Engineer: The target is the molybdopterin synthase sulfur carrier subunit from Candidatus Thermoplasmatota, and the binder is a nanobody, each numbered sequentially along its chain.

Target: MPKILLFSTLREKLGIKELQLEVEGTVLDILREMEKIGYPVGDLVLKDGKVKRGFIILVNGKNIVHLEGLSTRVGVADKVAIFPPAGGG

Starting nanobody: QVQLQESGGGLVQAGGSLRLSCKASGIISSDIVMTWYRQAPGKERELVALILSDGGTETVDSVKGRFTISRDNVQNTVYLEMNNLKPEDTAVYYCNAADLDTGDDYWGQGTQVTVSS

A model of the two together, with the target as the first chain:
């Protein structure tokens, strides 16, 4: 099951630092599943179907802008880390 | 214990340059994201730049082209080279290490950068 790591103000706003999901798919699929189970990360991270300015999404430590963006596939052993532009404190 | 120690801050005139260092000590996993943040008085702490374990970097638009993050894995030190500094860059700069295996992160104590006009 992929592990989703939330850092900085995302951790504060959502009240969790990590989740393991029972789904595989694209980064976008992961964000949709998180919303479905009560963690609307997509609302914080996306605008008009694109990653908001200043957010950084990593799959296994690699920025998705250098992969397939939101279409980057996430498998059962993969880690997704999300960094917002604001650092908590 | 993981410890981060920033250095290299100080007072500089606008247009000048500084190089910040963040020395990491303790046991560090192989999948660490190192990040520089800054906090100006009365403002929220903001991400400035990060460097991935594979050497990839990201920088925010407000400092793009002026600030460069780099890493020396032999010395376990991360640098922020700051050029063409502006009064708006005045802040305490903090180093952060995010462990992508455990989800833990660690913060340094910060180093003051003051840019006079």
């Amino acid at each position: 099951m992929p592990k989703i790591l939330l850092f900085s103000t995302l951790r504060e706003k959502l009240g969790i630092k990590e989740l393991q999901l029972e789904v595989e798919g694209t980064v976008l699929d992961i964000l949709r599943e998180m919303e479905k189970i009560g963690y609307p990360v997509g609302d914080l991270v996306l605008k008009d179907g694109k990653v908001k300015r200043g957010f950084i999404i990593l799959v296994n430590g690699k920025n998705i802008v250098h992969l397939e963006g939101l279409s980057t596939r996430v498998g059962v052993a993969d880690k997704v880390a999300i960094f917002p532009p604001a650092g908590g404190g | 214990q993981v410890q981060l120690q920033e250095s290299g801050g100080g007072l500089v005139q606008a247009g000048g340059s500084l190089r910040l260092s963040c020395k990491a000590s303790g046991i560090i996993s192989s999948d660490i994201v190192m990040t520089w943040y800054r906090q100006a008085p009365g403002k929220e702490r903001e991400l400035v730049a990060l460097i991935l374990s594979d050497g990839g970097t990201e920088t925010v638009d407000s400092v793009k082209g002026r600030f460069t993050i780099s890493r020396d894995n032999v010395q376990n030190t991360v640098y922020l080279e700051m050029n063409n500094l502006k009064p708006e860059d005045t802040a305490v700069y903090y180093c952060n290490a995010a462990d992508l295996d455990t989800g833990d992160d660690y913060w340094g104590q910060g180093t003051q950068v003051t840019v006079s006009s």

How does it sit?

Analyst: All structures and outcomes here are computational predictions, with no binding measurements behind them. The nanobody's framework holds the target's C-terminal tail, with Arg45 and Leu47 making backbone hydrogen bonds to target Gly87 and Pro85. Binder Val33, Leu50, Leu52, Ala98 and Leu100 cover a hydrophobic surface formed by target Leu5, Phe7, Ile56, Leu58 and Phe83. Around it, binder aspartates pair with basic target residues, including Arg11, Lys17 and Lys79.

Engineer: What happens with D101E and G103F in CDR3?

Analyst: The variant is predicted to bind much more weakly. In the parent, Asp101 forms a salt bridge with target Lys79 and a backbone hydrogen bond to Lys3, while Gly103's backbone bonds to target Arg11. The variant has no reliable placement, so crowding by the phenylalanine is only a guess. The parent stays.

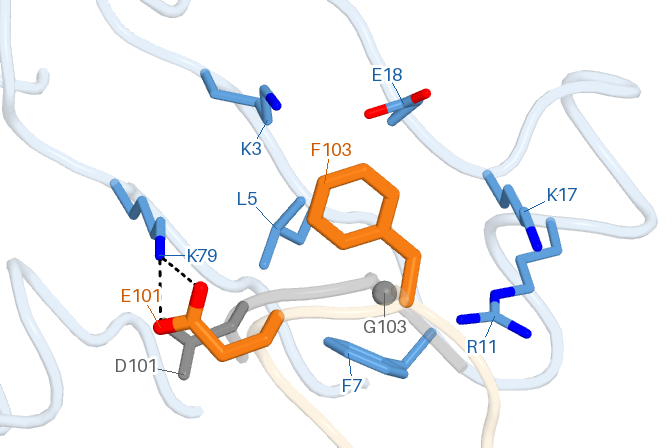
D101E and G103F near target Lys3, Arg11 and Lys79, with old side chains gray, new ones orange and target residues blue. These views use one predicted model apiece and draw its polar contacts as dashes; the text follows the consensus of the predictions, so the two can differ.

Engineer: And L100T with T102G, in the same loop?

Analyst: That pair comes out behind in the prediction. Leu100 lies against target Leu5 and Phe7; the smaller threonine keeps Phe7 and meets Ala81 and Phe83 instead of Leu5. Position 102 only grazes the target either way. Binder Asp31 also loses its salt bridge to target Lys79, suggesting a wider shift.

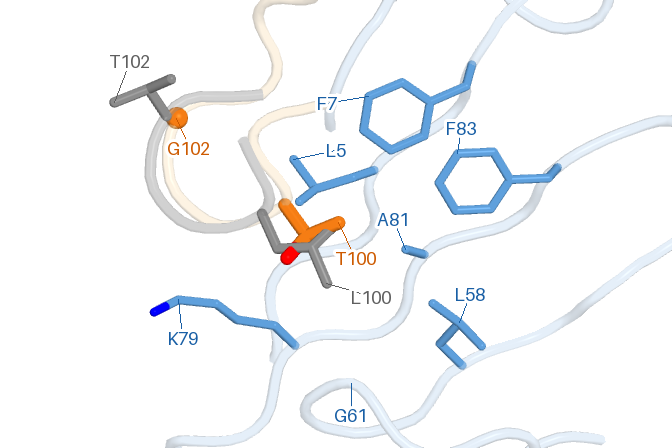
L100T and T102G with target Leu5, Phe7, Ala81 and Phe83.

Engineer: What about L100M with G103F?

Analyst: It is strongly disfavored by the calculation, and no dependable pose remains to compare with the parent's Leu100 and Gly103 contacts. Both variants containing Phe103 fare badly, which casts suspicion on the ring without clearing methionine.

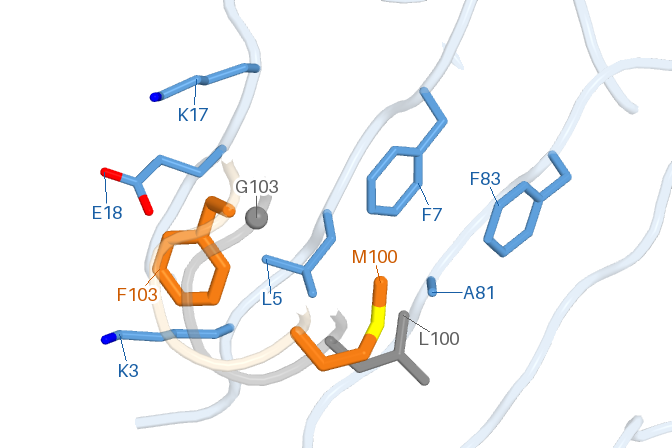
L100M and G103F beside target Leu5, Phe7, Lys17 and Glu18.

Engineer: How does D31G in CDR1 do with L100F?

Analyst: This is a much poorer predicted binder. Glycine gives up the salt bridge to target Lys79. Phe100 keeps target Leu5 and reaches Leu58 and Ala81, but leaves Phe7. Either the missing charge or the rearranged hydrophobic contact could be responsible.

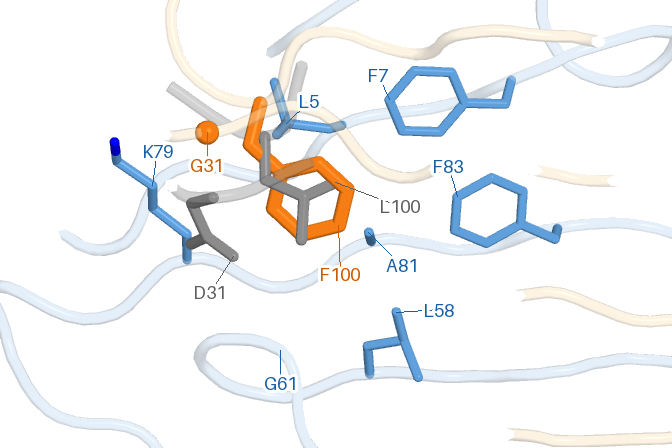
D31G and L100F with target Phe7, Leu58, Lys79 and Ala81.

Engineer: What does I28T in CDR1 do?

Analyst: The prediction is essentially unchanged. Neither side chain makes a lasting contact with the target, so the added polarity presumably matters little. The parent is kept.

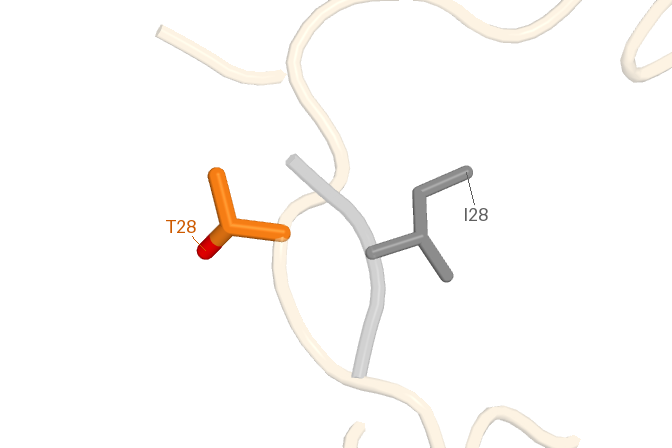
I28T, with no target residue near enough to draw.

Engineer: And L50N in CDR2 with D101G?

Analyst: The variant is predicted to bind more weakly. Leu50 rests on target Ile56, which the polar asparagine only brushes. Gly101 loses the bonds to target Lys3 and Lys79. Hydrophobic cover and charge pairing go together, so their costs can't be separated.

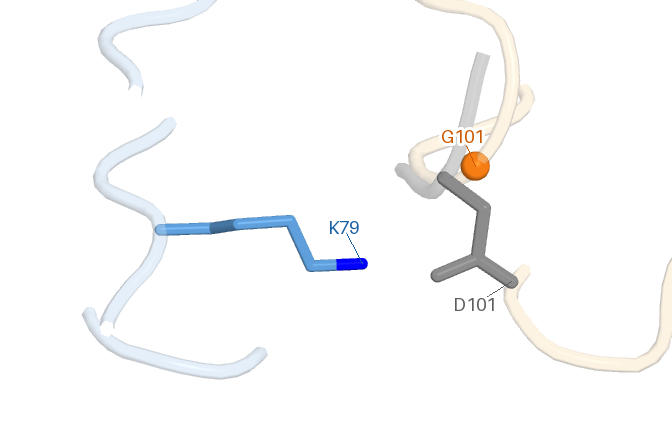
D101G beside target Lys79.

Engineer: What about D54Y in CDR2 with G103A?

Analyst: It comes out ahead in the prediction and becomes the parent. Asp54 hardly reaches target Lys62, whereas tyrosine lies against it, as an aromatic ring can along a lysine's hydrocarbon stem. Ala103 keeps the backbone bond to target Arg11 and adds contact with Lys17 and Glu18. Either mutation, or both, may supply the gain.

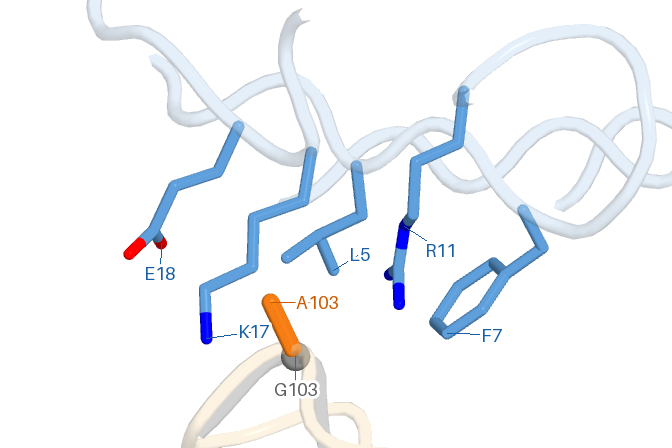
G103A with target Arg11, Lys17 and Glu18.

Engineer: How do V33L in CDR1 and L100I fare?

Analyst: They are heavily disfavored by the calculation. The parent's Val33 touches target Phe83, and Leu100 touches Leu5 and Phe7, but the variant cannot be placed with confidence. Both replacements remain hydrophobic, so shape may matter here: one adds a carbon and the other moves a branch.

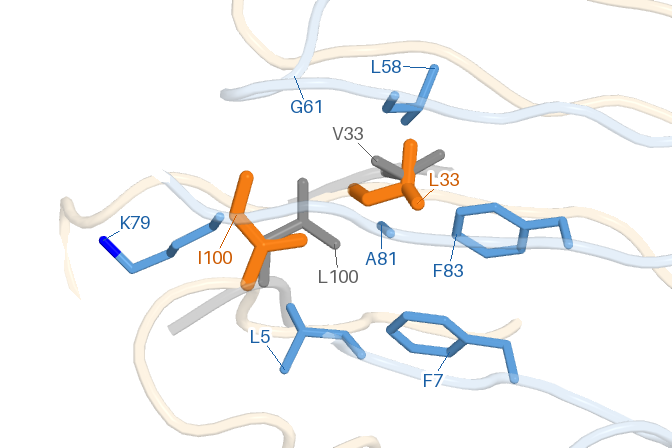
V33L and L100I near target Leu5, Phe7 and Phe83.

Engineer: And D31E with V33I?

Analyst: That gives a poorer predicted binder. Ile33 keeps target Phe83 and adds Leu58, but the longer Glu31 only skims Lys79 where aspartate forms a salt bridge. Keeping the charge does not necessarily keep the geometry, though isoleucine may share the blame.

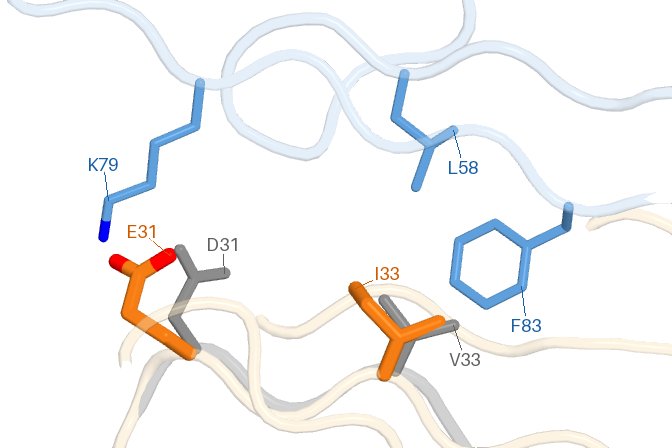
D31E and V33I with target Leu58, Lys79 and Phe83.

Engineer: What happens with D104W and D105I in CDR3?

Analyst: The variant falls behind in the prediction. The parent's Asp104 and Asp105 pair with target Lys17 and Arg11, respectively, and Asp105 also touches Phe7. Tryptophan finds no stable contact, and isoleucine keeps only Phe7. This edge of the site seems to prefer polar partners.

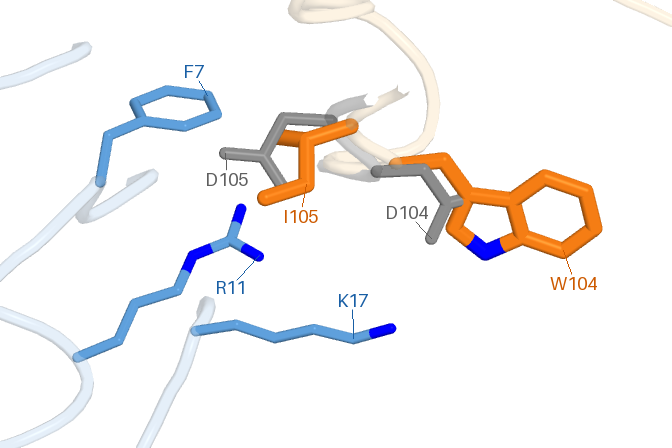
D104W and D105I near target Phe7, Arg11 and Lys17.

Engineer: What about L52Y in CDR2 with T102Y?

Analyst: Binding is predicted to be much weaker. In the parent, Leu52 sits against target Leu58, and Thr102 just skirts Lys17 and Glu18. The tyrosines may be too bulky, but without a trustworthy pose the contacts can't explain the result.

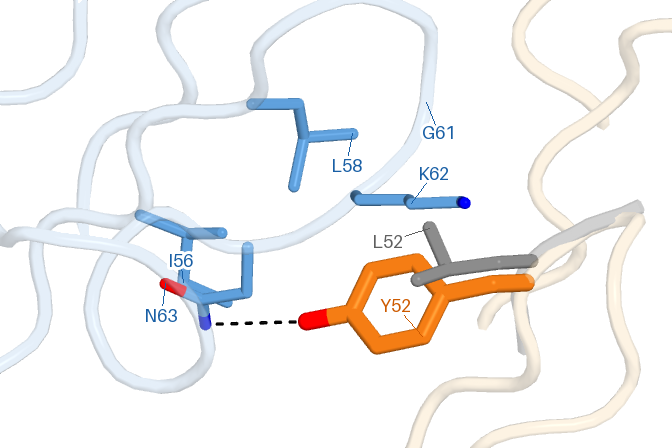
L52Y with target Ile56, Leu58 and Gly61.

Engineer: And I28T together with D105E?

Analyst: This variant is predicted to bind more tightly, and both mutations are carried forward. Thr28 still has no lasting target contact. Glu105 keeps target Phe7 and trades the Arg11 salt bridge for hydrogen bonds to Ser8's side chain and backbone, which its extra length may allow. Binder Leu100 also gains a backbone bond to target Lys79. Since I28T alone is neutral, D105E is the likely contributor.

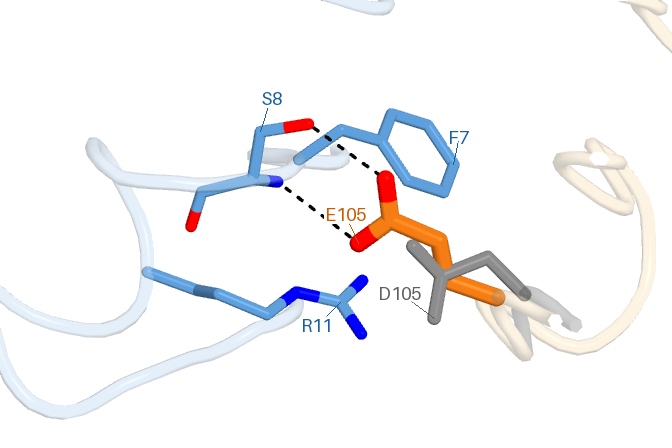
D105E with target Phe7, Ser8 and Arg11.

Engineer: What does D101N do?

Analyst: It comes out level in the prediction, so Asp101 stays. Asparagine preserves the backbone bond to target Lys3 and replaces the Lys79 salt bridge with a hydrogen bond. A polar group of this size appears sufficient, even uncharged.

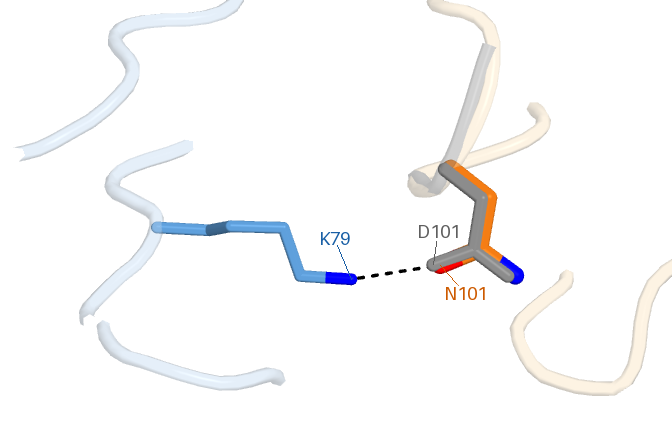
D101N beside target Lys79.

Engineer: How about A98F and E105Y, both in CDR3?

Analyst: The pair is a far poorer predicted binder, with no credible pose. Ala98 fits against target Phe7 and Phe83, where a ring may lack room. Tyrosine also removes the carboxylate that bonds to target Ser8, so either mutation could be at fault.

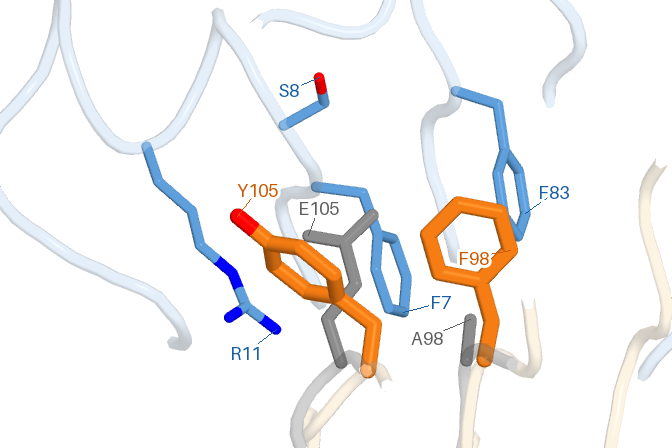
A98F and E105Y near target Phe7, Ser8 and Phe83.

Engineer: And A103Y alone?

Analyst: It comes out far behind in the prediction. Tyrosine keeps alanine's contacts with target Arg11 and Glu18, touches Leu5 and hydrogen-bonds to Lys3. However, binder Asp101 loses its bond to target Lys3, Tyr37 its bond to target Ser8, and Glu44 its contact with target Ala86. The ring seems to fit only by disturbing the wider interface, consistent with the Phe103 variants.

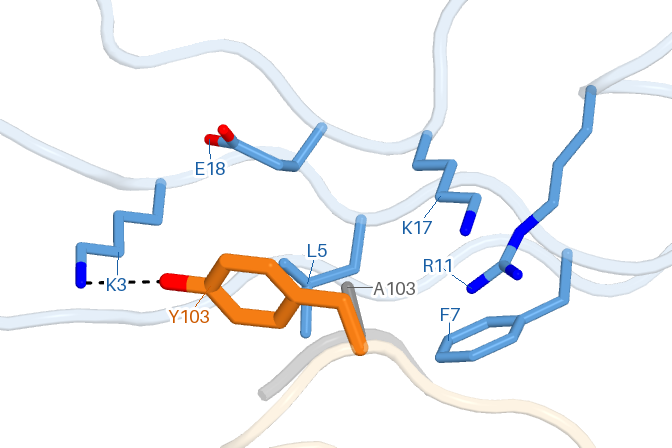
A103Y with target Lys3, Leu5, Arg11 and Glu18.

Engineer: What happens with L52T?

Analyst: The calculation favors it, making it the new parent. Threonine lies against target Gly61 in place of leucine's contact with Leu58. Binder Leu50 gains target Phe83, and binder Leu100 gains target Ala81 while losing its backbone bond to Lys79. A shorter side chain may let the neighboring hydrophobic surfaces settle together.

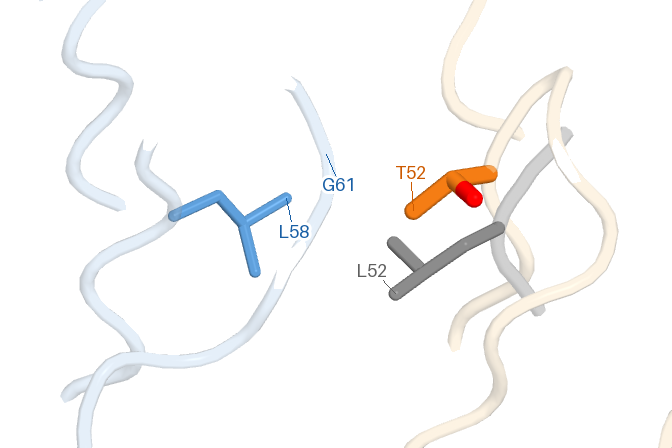
L52T with target Leu58 and Gly61.

Engineer: What about S53A in CDR2 with D101N?

Analyst: Predicted binding is about the same, and neither is kept. Position 53 has no persistent target contact as serine or alanine. Asn101 again holds target Lys3 and hydrogen-bonds to Lys79 in place of the salt bridge.

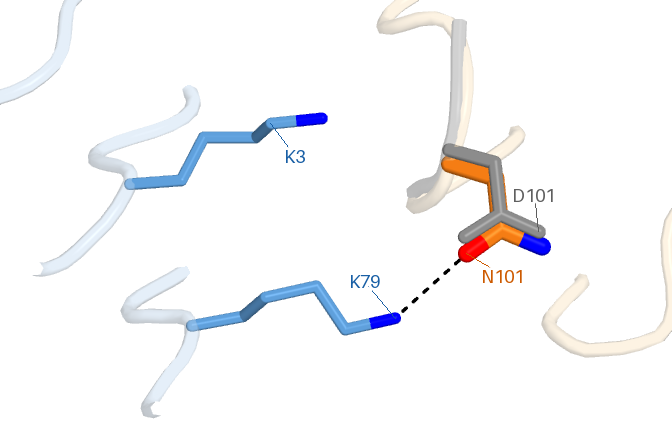
D101N with target Lys3 and Lys79.

Engineer: And I32V in CDR1 with D101N?

Analyst: The calculation has no real preference, so the parent stands. Neither isoleucine nor valine at 32 engages the target steadily, and Asn101 makes the same exchange at target Lys79.

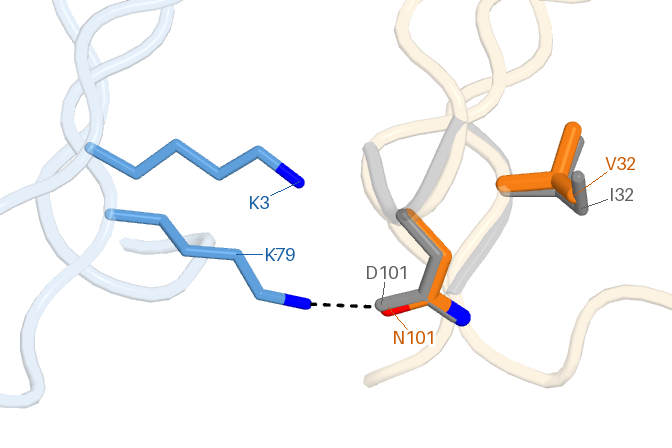
I32V and D101N, with target Lys3 and Lys79.

Engineer: How does I32V do by itself?

Analyst: It also ties with the parent in the prediction and is not kept. Removing a methyl group from a side chain with no regular target contact apparently costs nothing.

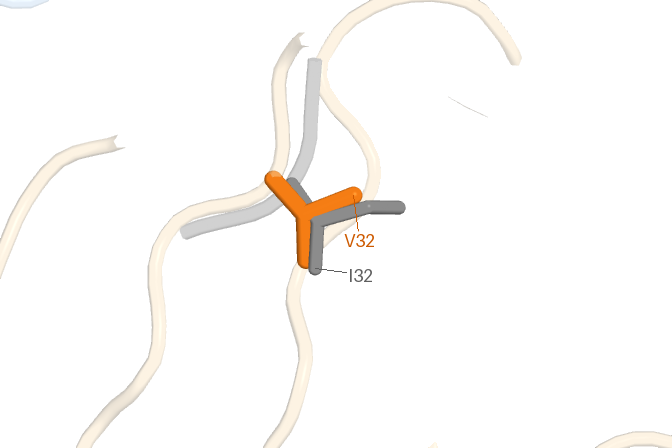
I32V, with no target residue within drawing range.

Engineer: Which design is best overall?

Analyst: The one carrying I28T, L52T, D54Y, G103A and D105E. It is predicted to bind much more tightly than the starting nanobody, and its interface is modelled with confidence.

Final nanobody: QVQLQESGGGLVQAGGSLRLSCKASGITSSDIVMTWYRQAPGKERELVALITSYGGTETVDSVKGRFTISRDNVQNTVYLEMNNLKPEDTAVYYCNAADLDTADEYWGQGTQVTVSS

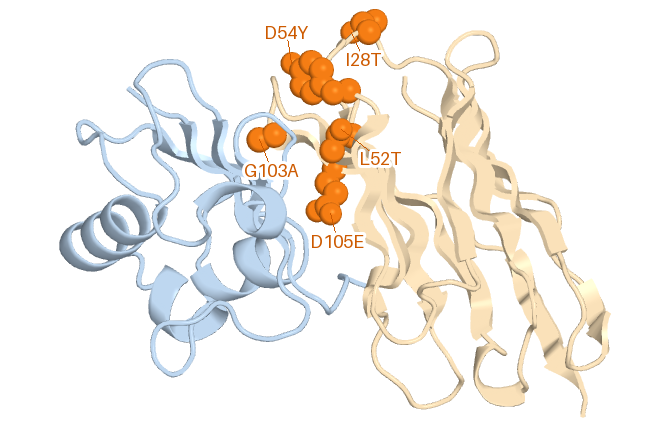
The final complex, with the target pale blue, the binder pale orange and side chains that differ from the start as orange spheres.

Engineer: So what does this target want from a binder?

Analyst: The predictions favor compact hydrophobic side chains at the center: binder Val33, Leu50, Ala98 and Leu100 over target Phe7, Ile56, Ala81 and Phe83, with a short threonine at binder position 52 beside target Gly61. The framework supports this throughout, with Tyr37, Glu44, Arg45 and Leu47 holding the target's tail, while CDR2's Glu58 bonds to target Asn63 and His66.

At the rim, they favor polar groups of suitable length: binder Asp31 and either aspartate or asparagine at 101 for target Lys79, and binder Glu105 for target Ser8. Binder position 103 does best small, its backbone bonded to target Arg11. Tyr54 is compatible, though its own benefit is unresolved, and positions 28, 32 and 53 tolerate the modest changes tried.

The clearest thing to avoid is an aromatic ring at binder position 103. Variants with rings at 52, 98 or 100, any replacement of Leu100, or nonpolar residues in place of the rim's acids also lose in the predictions, although those mutations all come in pairs and their individual costs remain uncertain.